# Shaping an antibody Fv against ribosomal protein L7A

The covered surface of L7A, a large ribosomal subunit protein from Bacillota, centred on two loops, each leading from a helix into a strand. It mixed acidic and hydrophobic side chains and was bordered by the end of the chain.

Target, possibly one domain of the protein: MFNELKNHKVIGVKQTIKTLKGLCGDEEIIVYVADDAENSVLSSLLKVTEELNIEVQRVATMKELGELCGIDVGAAAALLFKQ

Starting Fv: VH: QVQLVQSGAEVKKPGSSVKVSCKASGGTFNNPRLSWVRQAPGQGLEWMGWINTNRGKANYAQKFQGRVIITADESSNTAYMELNSLKSEDTAVYYCAKAADPSDPGVTTYGPGRFDIWGQGTMVTVSS VL: DIVLTQTPLSLPVSLGDQASISCRSSQSLLSFRGNNVLHWYLQKPGQSPKLLIYKASNRASGVPDRFSGSGSGTDFTLKISRVEAEDLGVYFCSQVLKFARTTFGAGTKLELK

Here is the predicted structure of the unmutated complex.
């Protein structure tokens, strides 16, 4: 059974895309991207968010986004669930 | 706190179009997702589509694709639903509806969400 | 296409009765995150619908505790422990799971005998 903390965040471009494609229409989320990530890294995620008609929130650096996610490395993207 | 106030009742002829407005009162479209739902007399609820008012992009139920245009004007906090090529079976009350605003900025949902807030409804009668 | 089937379509009651309304979905409404994405609305005569229950079992703000929702997957129930006059009207279930589309059940009319 999923624990609430384990399901609170999704880290990385590929995992964020996978999660977005599986969402229901009543789950509240925030999608983050890092401004210093390469466009080639973000392009597939940004295409999905445009197709799904959702906003993204920008964080200045991958280091900062990694810190927001509680990891030791940078992250180019993340998704947080709000209950 | 946010209230949705719709334009008044309309009587239309078959083949014409109708444009119903929905204005947010007592706030803004902080949660940008707004839907249109209709109800024919004595019948159930039928979802027509939704718009992301921040992006100005709408998505439509397949039944209404090609006949409905949903738009929004951010400066006036007003959304619109236009239904073209009206038929007698389009006689219904038309509602706008949206989820309540979240407390956290940047929160969004995939799709229209649930409907915490409803407009008062706009009766559209299509008769020859 | 997700179809919601409500039963009964008409539910005559006396005030003070317990009432039970069923909504059955053609597909599971359990999201991959573990939420049952089914909502209940009440439409009183001459009024707009109002949200009663969200995500199967959560009461919306201001909804009395005589209303409860239960169920998971495909089978959902709304119960009213003691029907009051202000509870009369049409109850709709809805879902927003697949393809970001909303569908509604046909409605259940709660009315006096």
């Amino acid at each position: 059974m999923f624990n609430e903390l384990k399901n609170h965040k999704v880290i990385g471009v590929k995992q964020t895309i996978k999660t977005l494609k599986g969402l229901c229409g009543d789950e509240e989320i925030i999608v983050y991207v890092a401004d210093d990530a390469e466009n080639s890294v973000l392009s597939s995620l940004l295409k999905v968010t445009e197709e799904l008609n959702i906003e993204v929130q920008r964080v200045a650096t991958m280091k900062e986004l990694g810190e927001l996610c509680g990891i030791d490395v940078g992250a180019a993207a993340a998704l947080l669930f709000k209950q | 706190q946010v209230q949705l106030v719709q334009s008044g009742a309309e009587v239309k002829k078959p083949g014409s179009s109708v444009k119903v407005s929905c204005k947010a009162s007592g706030g803004t479209f902080n949660n940008p997702r707004l839907s249109w739902v209709r109800q024919a007399p004595g019948q159930g609820l039928e979802w027509m589509g939704w718009i992301n008012t921040n992006r100005g992009k709408a998505n439509y139920a397949q039944k209404f694709q090609g006949r409905v245009i949903i738009t929004a004007d951010e400066s006036s906090n007003t959304a619109y639903m236009e239904l073209n090529s009206l038929k007698s079976e389009d006689t219904a009350v038309y509602y706008c509806a949206k989820a309540a605003d979240p407390s956290d900025p940047g929160v969004t949902t995939y799709g229209p969400g649930r409907f915490d807030i409803w407009g008062q409804g706009t009766m559209v009668t299509v008769s020859s | 296409d997700i179809v919601l089937t409500q039963t009964p379509l008409s539910l005559p009651v006396s005030l003070g009765d317990q009432a039970s309304i069923s909504c059955r979905s053609s597909q599971s409404l359990l999201s991959f995150r573990g939420n049952n994405v089914l909502h209940w609305y009440l439409q009183k005569p001459g009024q707009s619908p109002k949200l009663l229950i969200y995500k199967a079992s959560n009461r919306a703000s201001g909804v009395p505790d005589r209303f409860s929702g239960s169920g998971s997957g495909t089978d959902f129930t709304l119960k009213i422990s003691r029907v009051e006059a202000e509870d009369l009207g049409v109850y709709f279930c809805s879902q927003v799971l697949k393809f970001a589309r909303t569908t509604f059940g046909a409605g259940t009319k709660l009315e006096l005998k």

All structures here were generated by a model, and the effects on binding were predicted from them rather than measured. Numbering is sequential along each chain. Binder residues are labelled heavy or light, and the others belong to the target.

## 1. Heavy N52S, light N35D

Model output for heavy N52S with light N35D indicated impaired binding relative to the start. Heavy Asn52, in CDR-H2, had hydrogen-bonded to Glu55 and the Asn53 backbone, and serine may have been too short to do both. Light Asn35 had lain near Glu27, which could repel an aspartate. The variant could not be placed reliably, so both reasons are inferences.

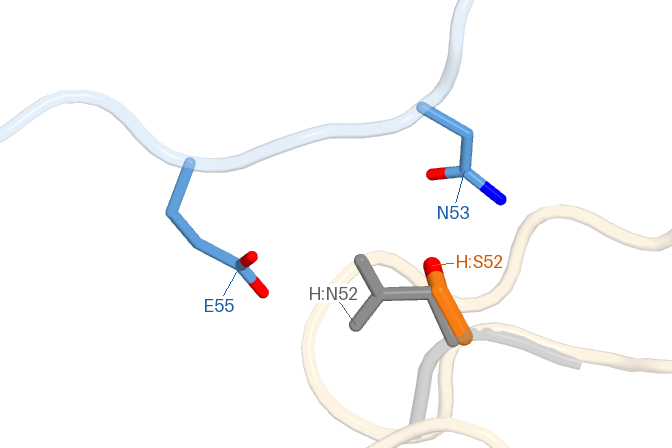
Heavy N52S is overlaid on the earlier pose, with the old side chain gray, the new one orange, and target Asn53 and Glu55 blue. Throughout, dashed lines are the polar contacts of just the one model drawn; only those that persist from model to model count as bonds in the text.

## 2. Heavy P102S, light F99I

With heavy P102S and light F99I introduced, predicted affinity held roughly steady. Neither original residue had a stable target contact. Heavy Ser102 only grazed Glu28, while light Ile99 brushed Leu23 and Leu52, which fitted the lack of effect. The starting design was retained.

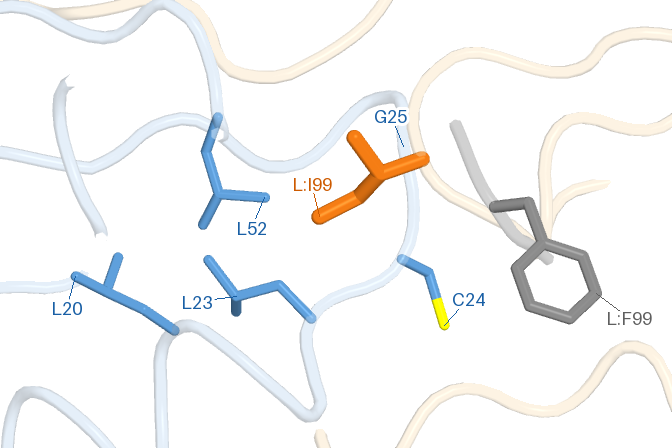
Light F99I is shown with target Leu23, Cys24 and Leu52.

## 3. Heavy T109I and G111R

The heavy T109I and G111R pair was predicted to reduce affinity. In CDR-H3, heavy Thr109 had rested against Glu28 and heavy Gly111 had just reached Gly25. No dependable pose emerged. Arginine might seem suited to an acidic surface, but there may have been no room for it where glycine sat.

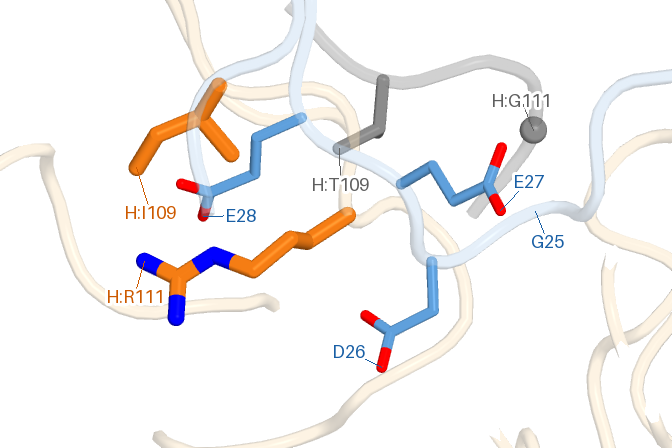
Heavy T109I and G111R are overlaid on the earlier pose beside target Gly25 through Glu28.

## 4. Heavy D104Q and Y110N, light R33H

According to the model, heavy D104Q and Y110N with light R33H decreased binding. Heavy Asp104 had formed a salt bridge with Lys82, heavy Tyr110 had covered Leu23, Cys24 and Leu52, and light Arg33 had lain against Glu27 and Phe81. The new contacts were uncertain, but losing complementary charges or aromatic packing could explain the decline.

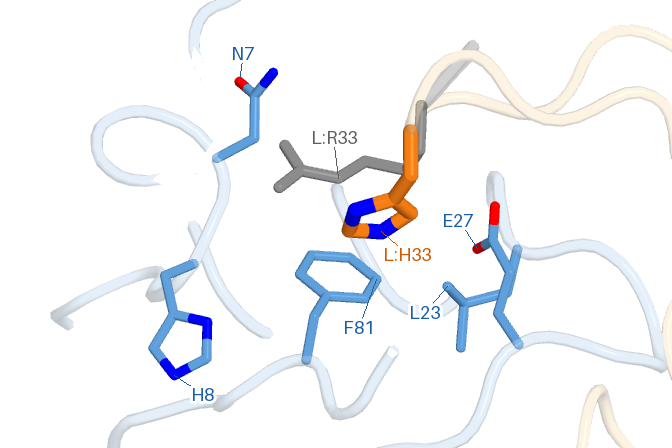
Light R33H is overlaid on the earlier pose near target Glu27 and Phe81.

## 5. Heavy V107T and R114F

Under heavy V107T and R114F, the interface was expected to become weaker. Heavy Val107 had nestled against Glu28, Ile30 and Lys82, where threonine would add polarity. Heavy Arg114 had made a salt bridge with Asp26, which phenylalanine cannot do. The model found no convincing arrangement, and the start remained the best design so far.

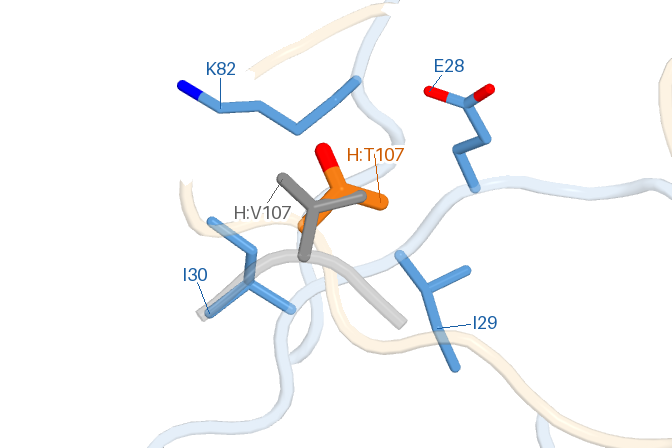
Heavy V107T is shown with target Glu28, Ile30 and Lys82.

## 6. Heavy Y110F, light N35Y

Per the model, binding after heavy Y110F and light N35Y moved upward. Heavy Phe110 kept the contacts with Leu23, Cys24 and Leu52 and added Glu27, Ile29 and Ile54, suggesting that a ring without a hydroxyl settled better into this largely hydrophobic patch.

In CDR-L1, light Tyr35 lay against Cys24 and hydrogen-bonded to Glu27, which asparagine had scarcely reached. Either substitution could have supplied the gain, and both were carried forward.

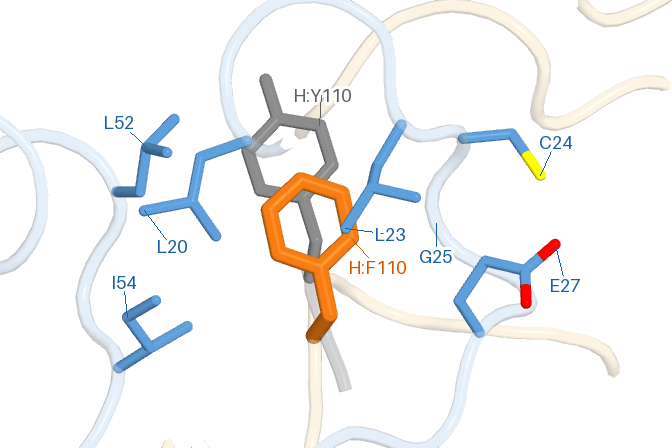
Heavy Y110F is shown among target Leu23, Cys24, Glu27, Leu52 and Ile54.

## 7. Heavy N54K and T109I, light F99L

Model output for heavy N54K and T109I with light F99L showed essentially unaltered binding compared with design 6. Heavy Lys54 lost the asparagine's hydrogen bond to Glu55, while heavy Thr108 gained one, perhaps compensating. Heavy Ile109 only skimmed the target, and light Leu99 met Leu52 as phenylalanine had. These substitutions were not kept.

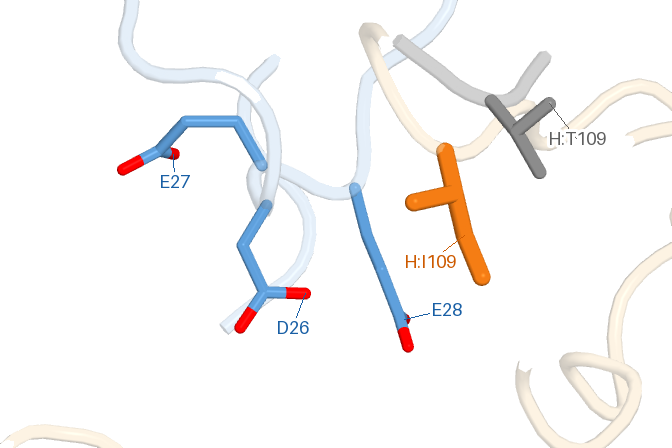
Heavy T109I is shown beside target Asp26, Glu27 and Glu28.

## 8. Light R33S and Y35A

With light R33S and Y35A introduced, computed affinity fell. Light Ser33 could hydrogen-bond to Glu27, but lacked the arginine's salt bridge to it and its contact with Phe81. Light Ala35 gave up the tyrosine's hold on Cys24 and Glu27. Small side chains apparently covered this edge less well, despite new contacts elsewhere.

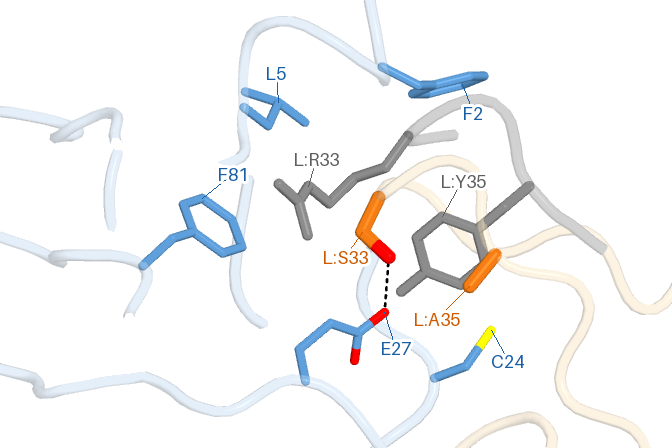
Light R33S and Y35A are shown with target Cys24, Glu27 and Phe81.

## 9. Heavy F110G, light Y35N

Heavy F110G with light Y35N was modelled as an affinity-reducing change. Glycine removed the ring that had sat among Leu23, Ile29, Leu52 and Ile54, and may also have loosened CDR-H3. Light position 35 returned to a residue that had hardly engaged Glu27. The resulting binding geometry was unclear.

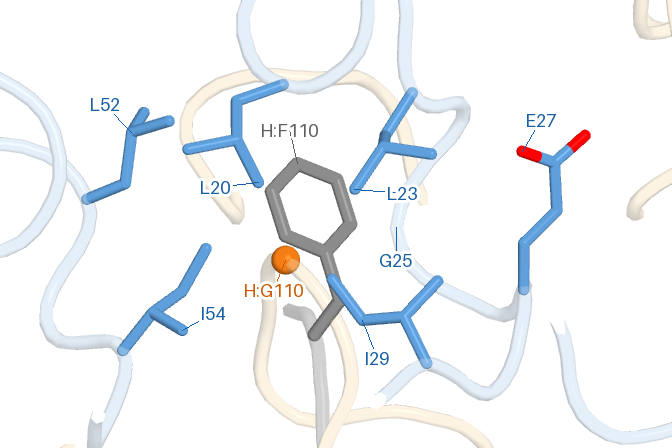
Heavy F110G is shown with target Leu23, Ile29, Leu52 and Ile54.

## 10. Heavy P32K, R33F and K57E

According to the model, heavy P32K, R33F and K57E decreased binding sharply. Heavy Pro32 and heavy Arg33 had made little or no contact in design 6, whereas heavy Lys57 had formed a salt bridge with Glu50 and a hydrogen bond to its backbone. Reversing that charge plausibly caused repulsion, though without a trustworthy pose, disruption of CDR-H1 also remained possible.

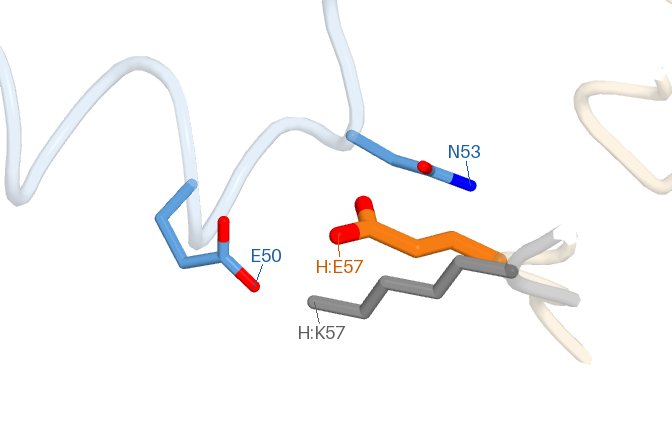
Heavy K57E is overlaid on the earlier pose beside target Glu50 and Asn53.

## 11. Heavy R55L, light R33D and K55Y

Under heavy R55L with light R33D and K55Y, the predicted interface became much weaker. Heavy Arg55 had paired with Glu50, light Arg33 had paired with Glu27, and light Lys55 had hydrogen-bonded to Gln83. The variant had no well-defined placement. Stripping positive charge while adding an aspartate probably suited this acidic surface poorly.

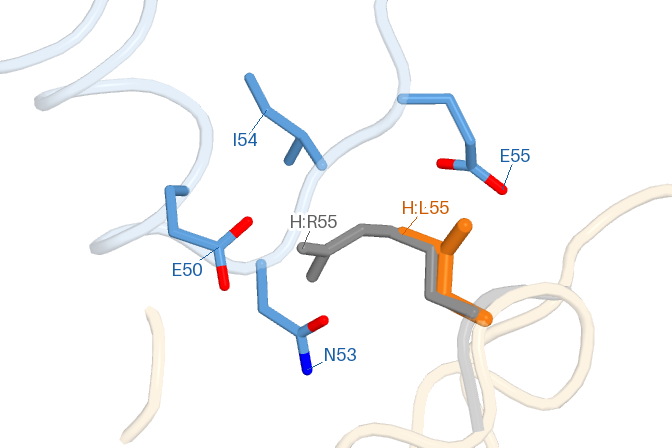
Heavy R55L is overlaid on the earlier pose near target Glu50, Asn53 and Glu55.

## 12. Heavy R55Y, light Y35F

Modelled binding after heavy R55Y and light Y35F dropped far below that of the best design so far. Tyrosine could not reproduce the salt bridge from heavy Arg55 to Glu50, and light Phe35 lacked the hydroxyl that had probably bonded to Glu27. Either loss could have mattered, but the new contacts could not be established.

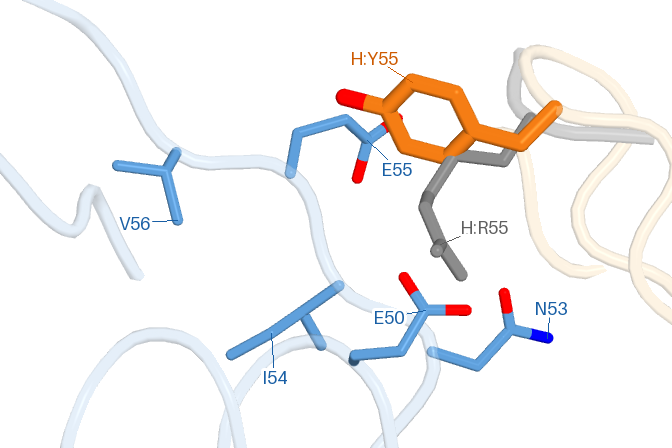
Heavy R55Y is overlaid on the earlier pose with target Glu50 and Asn53 through Val56.

## 13. Heavy A58N and G113Q, light F99G

Model output for heavy A58N and G113Q with light F99G indicated severely impaired binding. Heavy Ala58 had been marginal, but heavy Gly113 had shared a backbone hydrogen bond with Gly25, and light Phe99 had leaned on Leu52. Glutamine may have distorted the close backbone approach, while light Gly99 offered no side chain for packing. No reliable complex was available to check this.

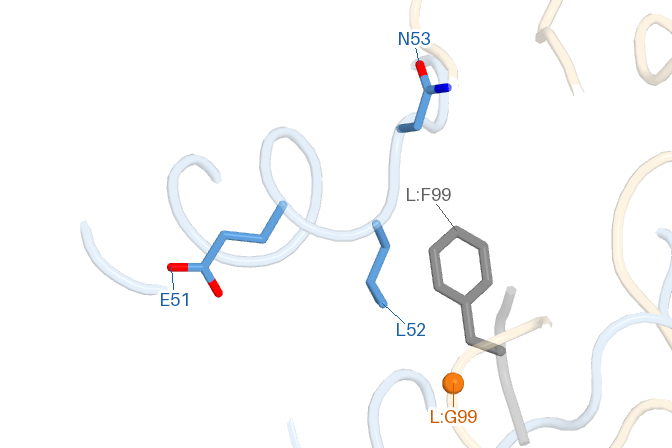
Light F99G is overlaid on the earlier pose beside target Glu51, Leu52 and Asn53.

## 14. Heavy R55K and V107S

With heavy R55K and V107S introduced, predicted affinity fell. Heavy Lys55 preserved the Glu50 salt bridge but exchanged the Asn53 contacts for a hydrogen bond to the Ile54 backbone. Heavy Ser107 still touched Ile30 but lost Glu28 and Lys82. Since charge was conserved, the arginine's shape, the valine's bulk or both seemed to matter. Design 6 stayed in place.

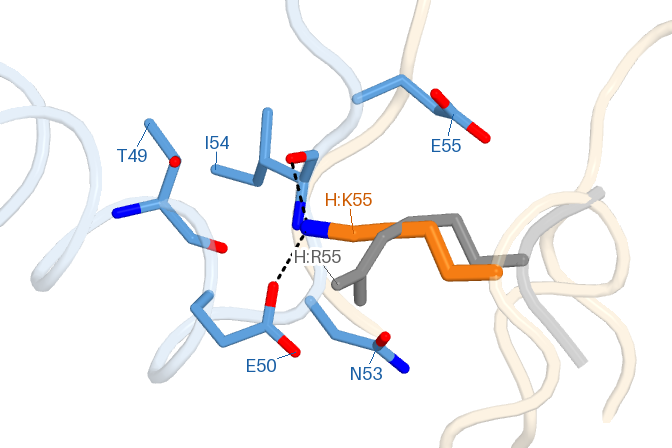
Heavy R55K is shown with target Glu50, Asn53, Ile54 and Glu55.

## 15. Heavy T109I and D116E, light V96G

Heavy T109I and D116E with light V96G was predicted to enhance affinity greatly, and all three were carried forward. Heavy Ile109 rested against Asp26, whereas threonine had only brushed Glu27. Light Gly96, in CDR-L3, shed the valine's packing against Gly25 and Asp26 but kept its backbone hydrogen bond with Gly25. Heavy position 116 had no stable contact before or after.

Nearby, heavy Ser103, heavy Thr108 and heavy Arg114 gained hydrogen bonds to Glu28, Glu55 and Asp26, respectively, although heavy Gly113 lost its bond to Gly25. Removing the valine may have let CDR-H3 resettle. The contacts did not fully explain so large a gain, and heavy T109I had already appeared in designs 3 and 7 without an improvement.

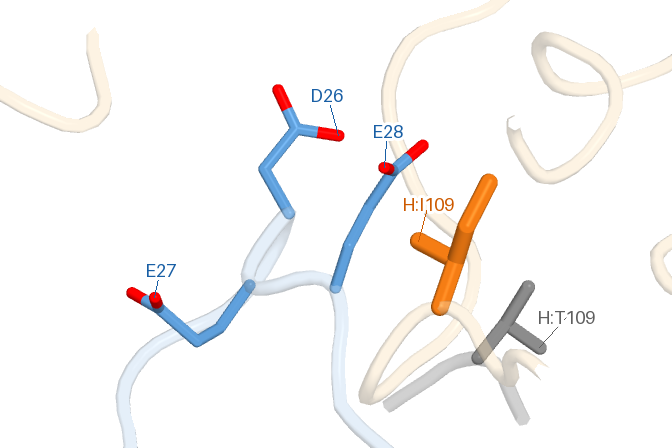
Heavy T109I is shown next to target Asp26, Glu27 and Glu28.

## 16. Heavy T108Y and F110I, light Y35H

According to the model, heavy T108Y and F110I with light Y35H greatly decreased binding relative to design 15. Both heavy positions kept their backbone hydrogen bonds, so the cost probably lay in the side chains. Heavy Tyr108 lost packing against Ile29 and Ile54 and the hydrogen bond to Glu55. Heavy Ile110 gained Ile29 but lost Cys24 and Leu52, while light His35 no longer bonded to Gly25 or Glu27.

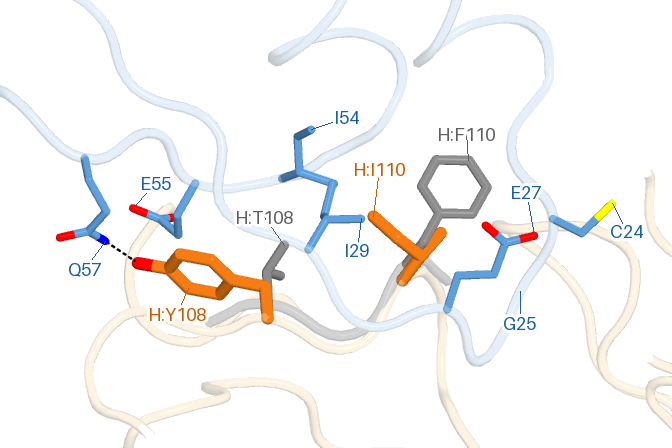
Heavy T108Y and F110I are shown with target Cys24, Glu27, Ile29, Ile54 and Glu55.

## 17. Heavy I109T and F110Y

Under heavy I109T and F110Y, both returns to starting residues, the computed interface became far weaker. Heavy Thr109 contacted Glu28 instead of Asp26. Heavy Tyr110 still covered Leu23, Cys24 and Leu52, but lost packing against Glu27 and the backbone bond with Asp26. This suggested that the more hydrophobic pair seated CDR-H3 better, without revealing each residue's share.

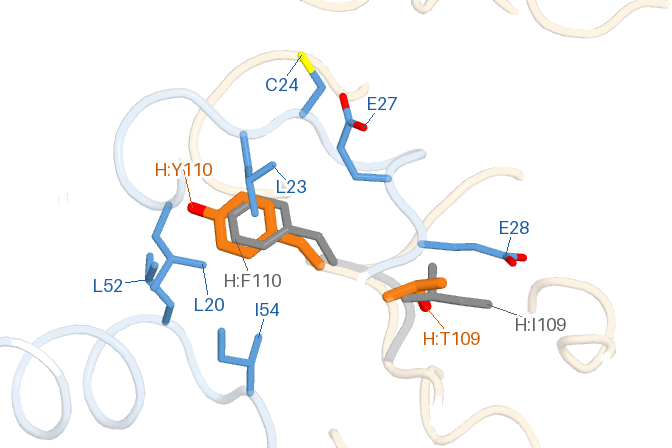
Heavy I109T and F110Y are shown with target Leu23, Cys24, Glu27, Glu28 and Leu52.

## 18. Heavy P32S, N52I and T108A

Per the model, binding after heavy P32S, N52I and T108A moved steeply downward. Heavy position 32 still had no stable contact, and heavy Ile52 lost the asparagine's bonds to Asn53 and Glu55. Heavy Ala108 retained its packing and backbone bond but could not bond to Glu55. Heavy Arg33 and heavy Asn54 also lost their bonds to that glutamate, so an unravelled polar network was a likely cause.

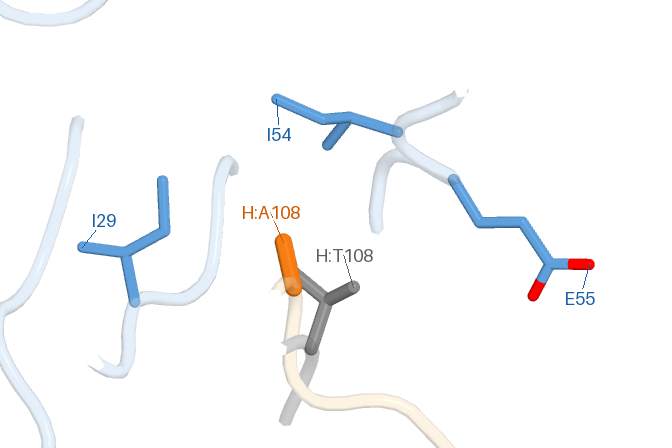
Heavy T108A is shown with target Ile29, Ile54 and Glu55.

## What the target wants from a binder

Design 15 was the best overall, with predicted binding far better than the start and moderate confidence in its modelled interface. It carried heavy T109I, Y110F and D116E, plus light N35Y and V96G.

Final Fv: VH: QVQLVQSGAEVKKPGSSVKVSCKASGGTFNNPRLSWVRQAPGQGLEWMGWINTNRGKANYAQKFQGRVIITADESSNTAYMELNSLKSEDTAVYYCAKAADPSDPGVTIFGPGRFEIWGQGTMVTVSS VL: DIVLTQTPLSLPVSLGDQASISCRSSQSLLSFRGYNVLHWYLQKPGQSPKLLIYKASNRASGVPDRFSGSGSGTDFTLKISRVEAEDLGVYFCSQGLKFARTTFGAGTKLELK

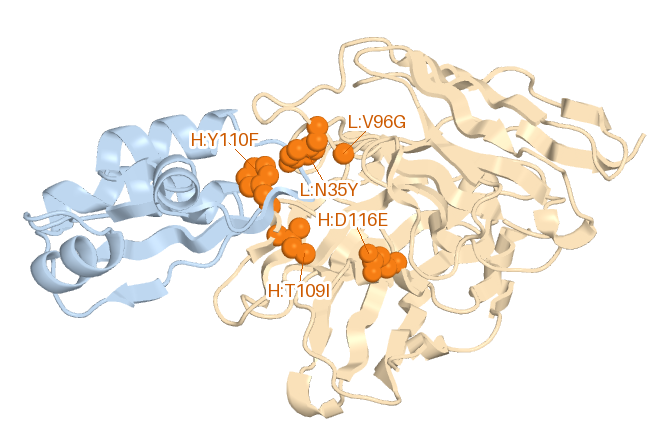
The final complex shows the target in pale blue and the binder in pale orange, with side chains that differ from the start as orange spheres.

Because substitutions always came in groups, preferences at single positions remain inferences. In CDR-H3, the predictions favored phenylalanine at heavy 110 against Leu23, Cys24 and Leu52, valine at heavy 107 against Ile30, and threonine at heavy 108, which could both pack and hydrogen-bond. Isoleucine at heavy 109 was favored in combination with light Gly96 and heavy Glu116.

Around that core, they favored positive charges and hydrogen-bond donors facing the target's acids: heavy Arg55 and heavy Lys57 at Glu50, heavy Arg33 and heavy Asn52 at Glu55, heavy Arg114 at Asp26, and light Arg33 and light Tyr35 at Glu27. Light 99 tolerated other large hydrophobic residues.

The predictions disfavored designs that removed or reversed those charges, broke the network around Glu55, replaced heavy Phe110 or light Tyr35, or put long side chains in place of heavy Gly111 or heavy Gly113.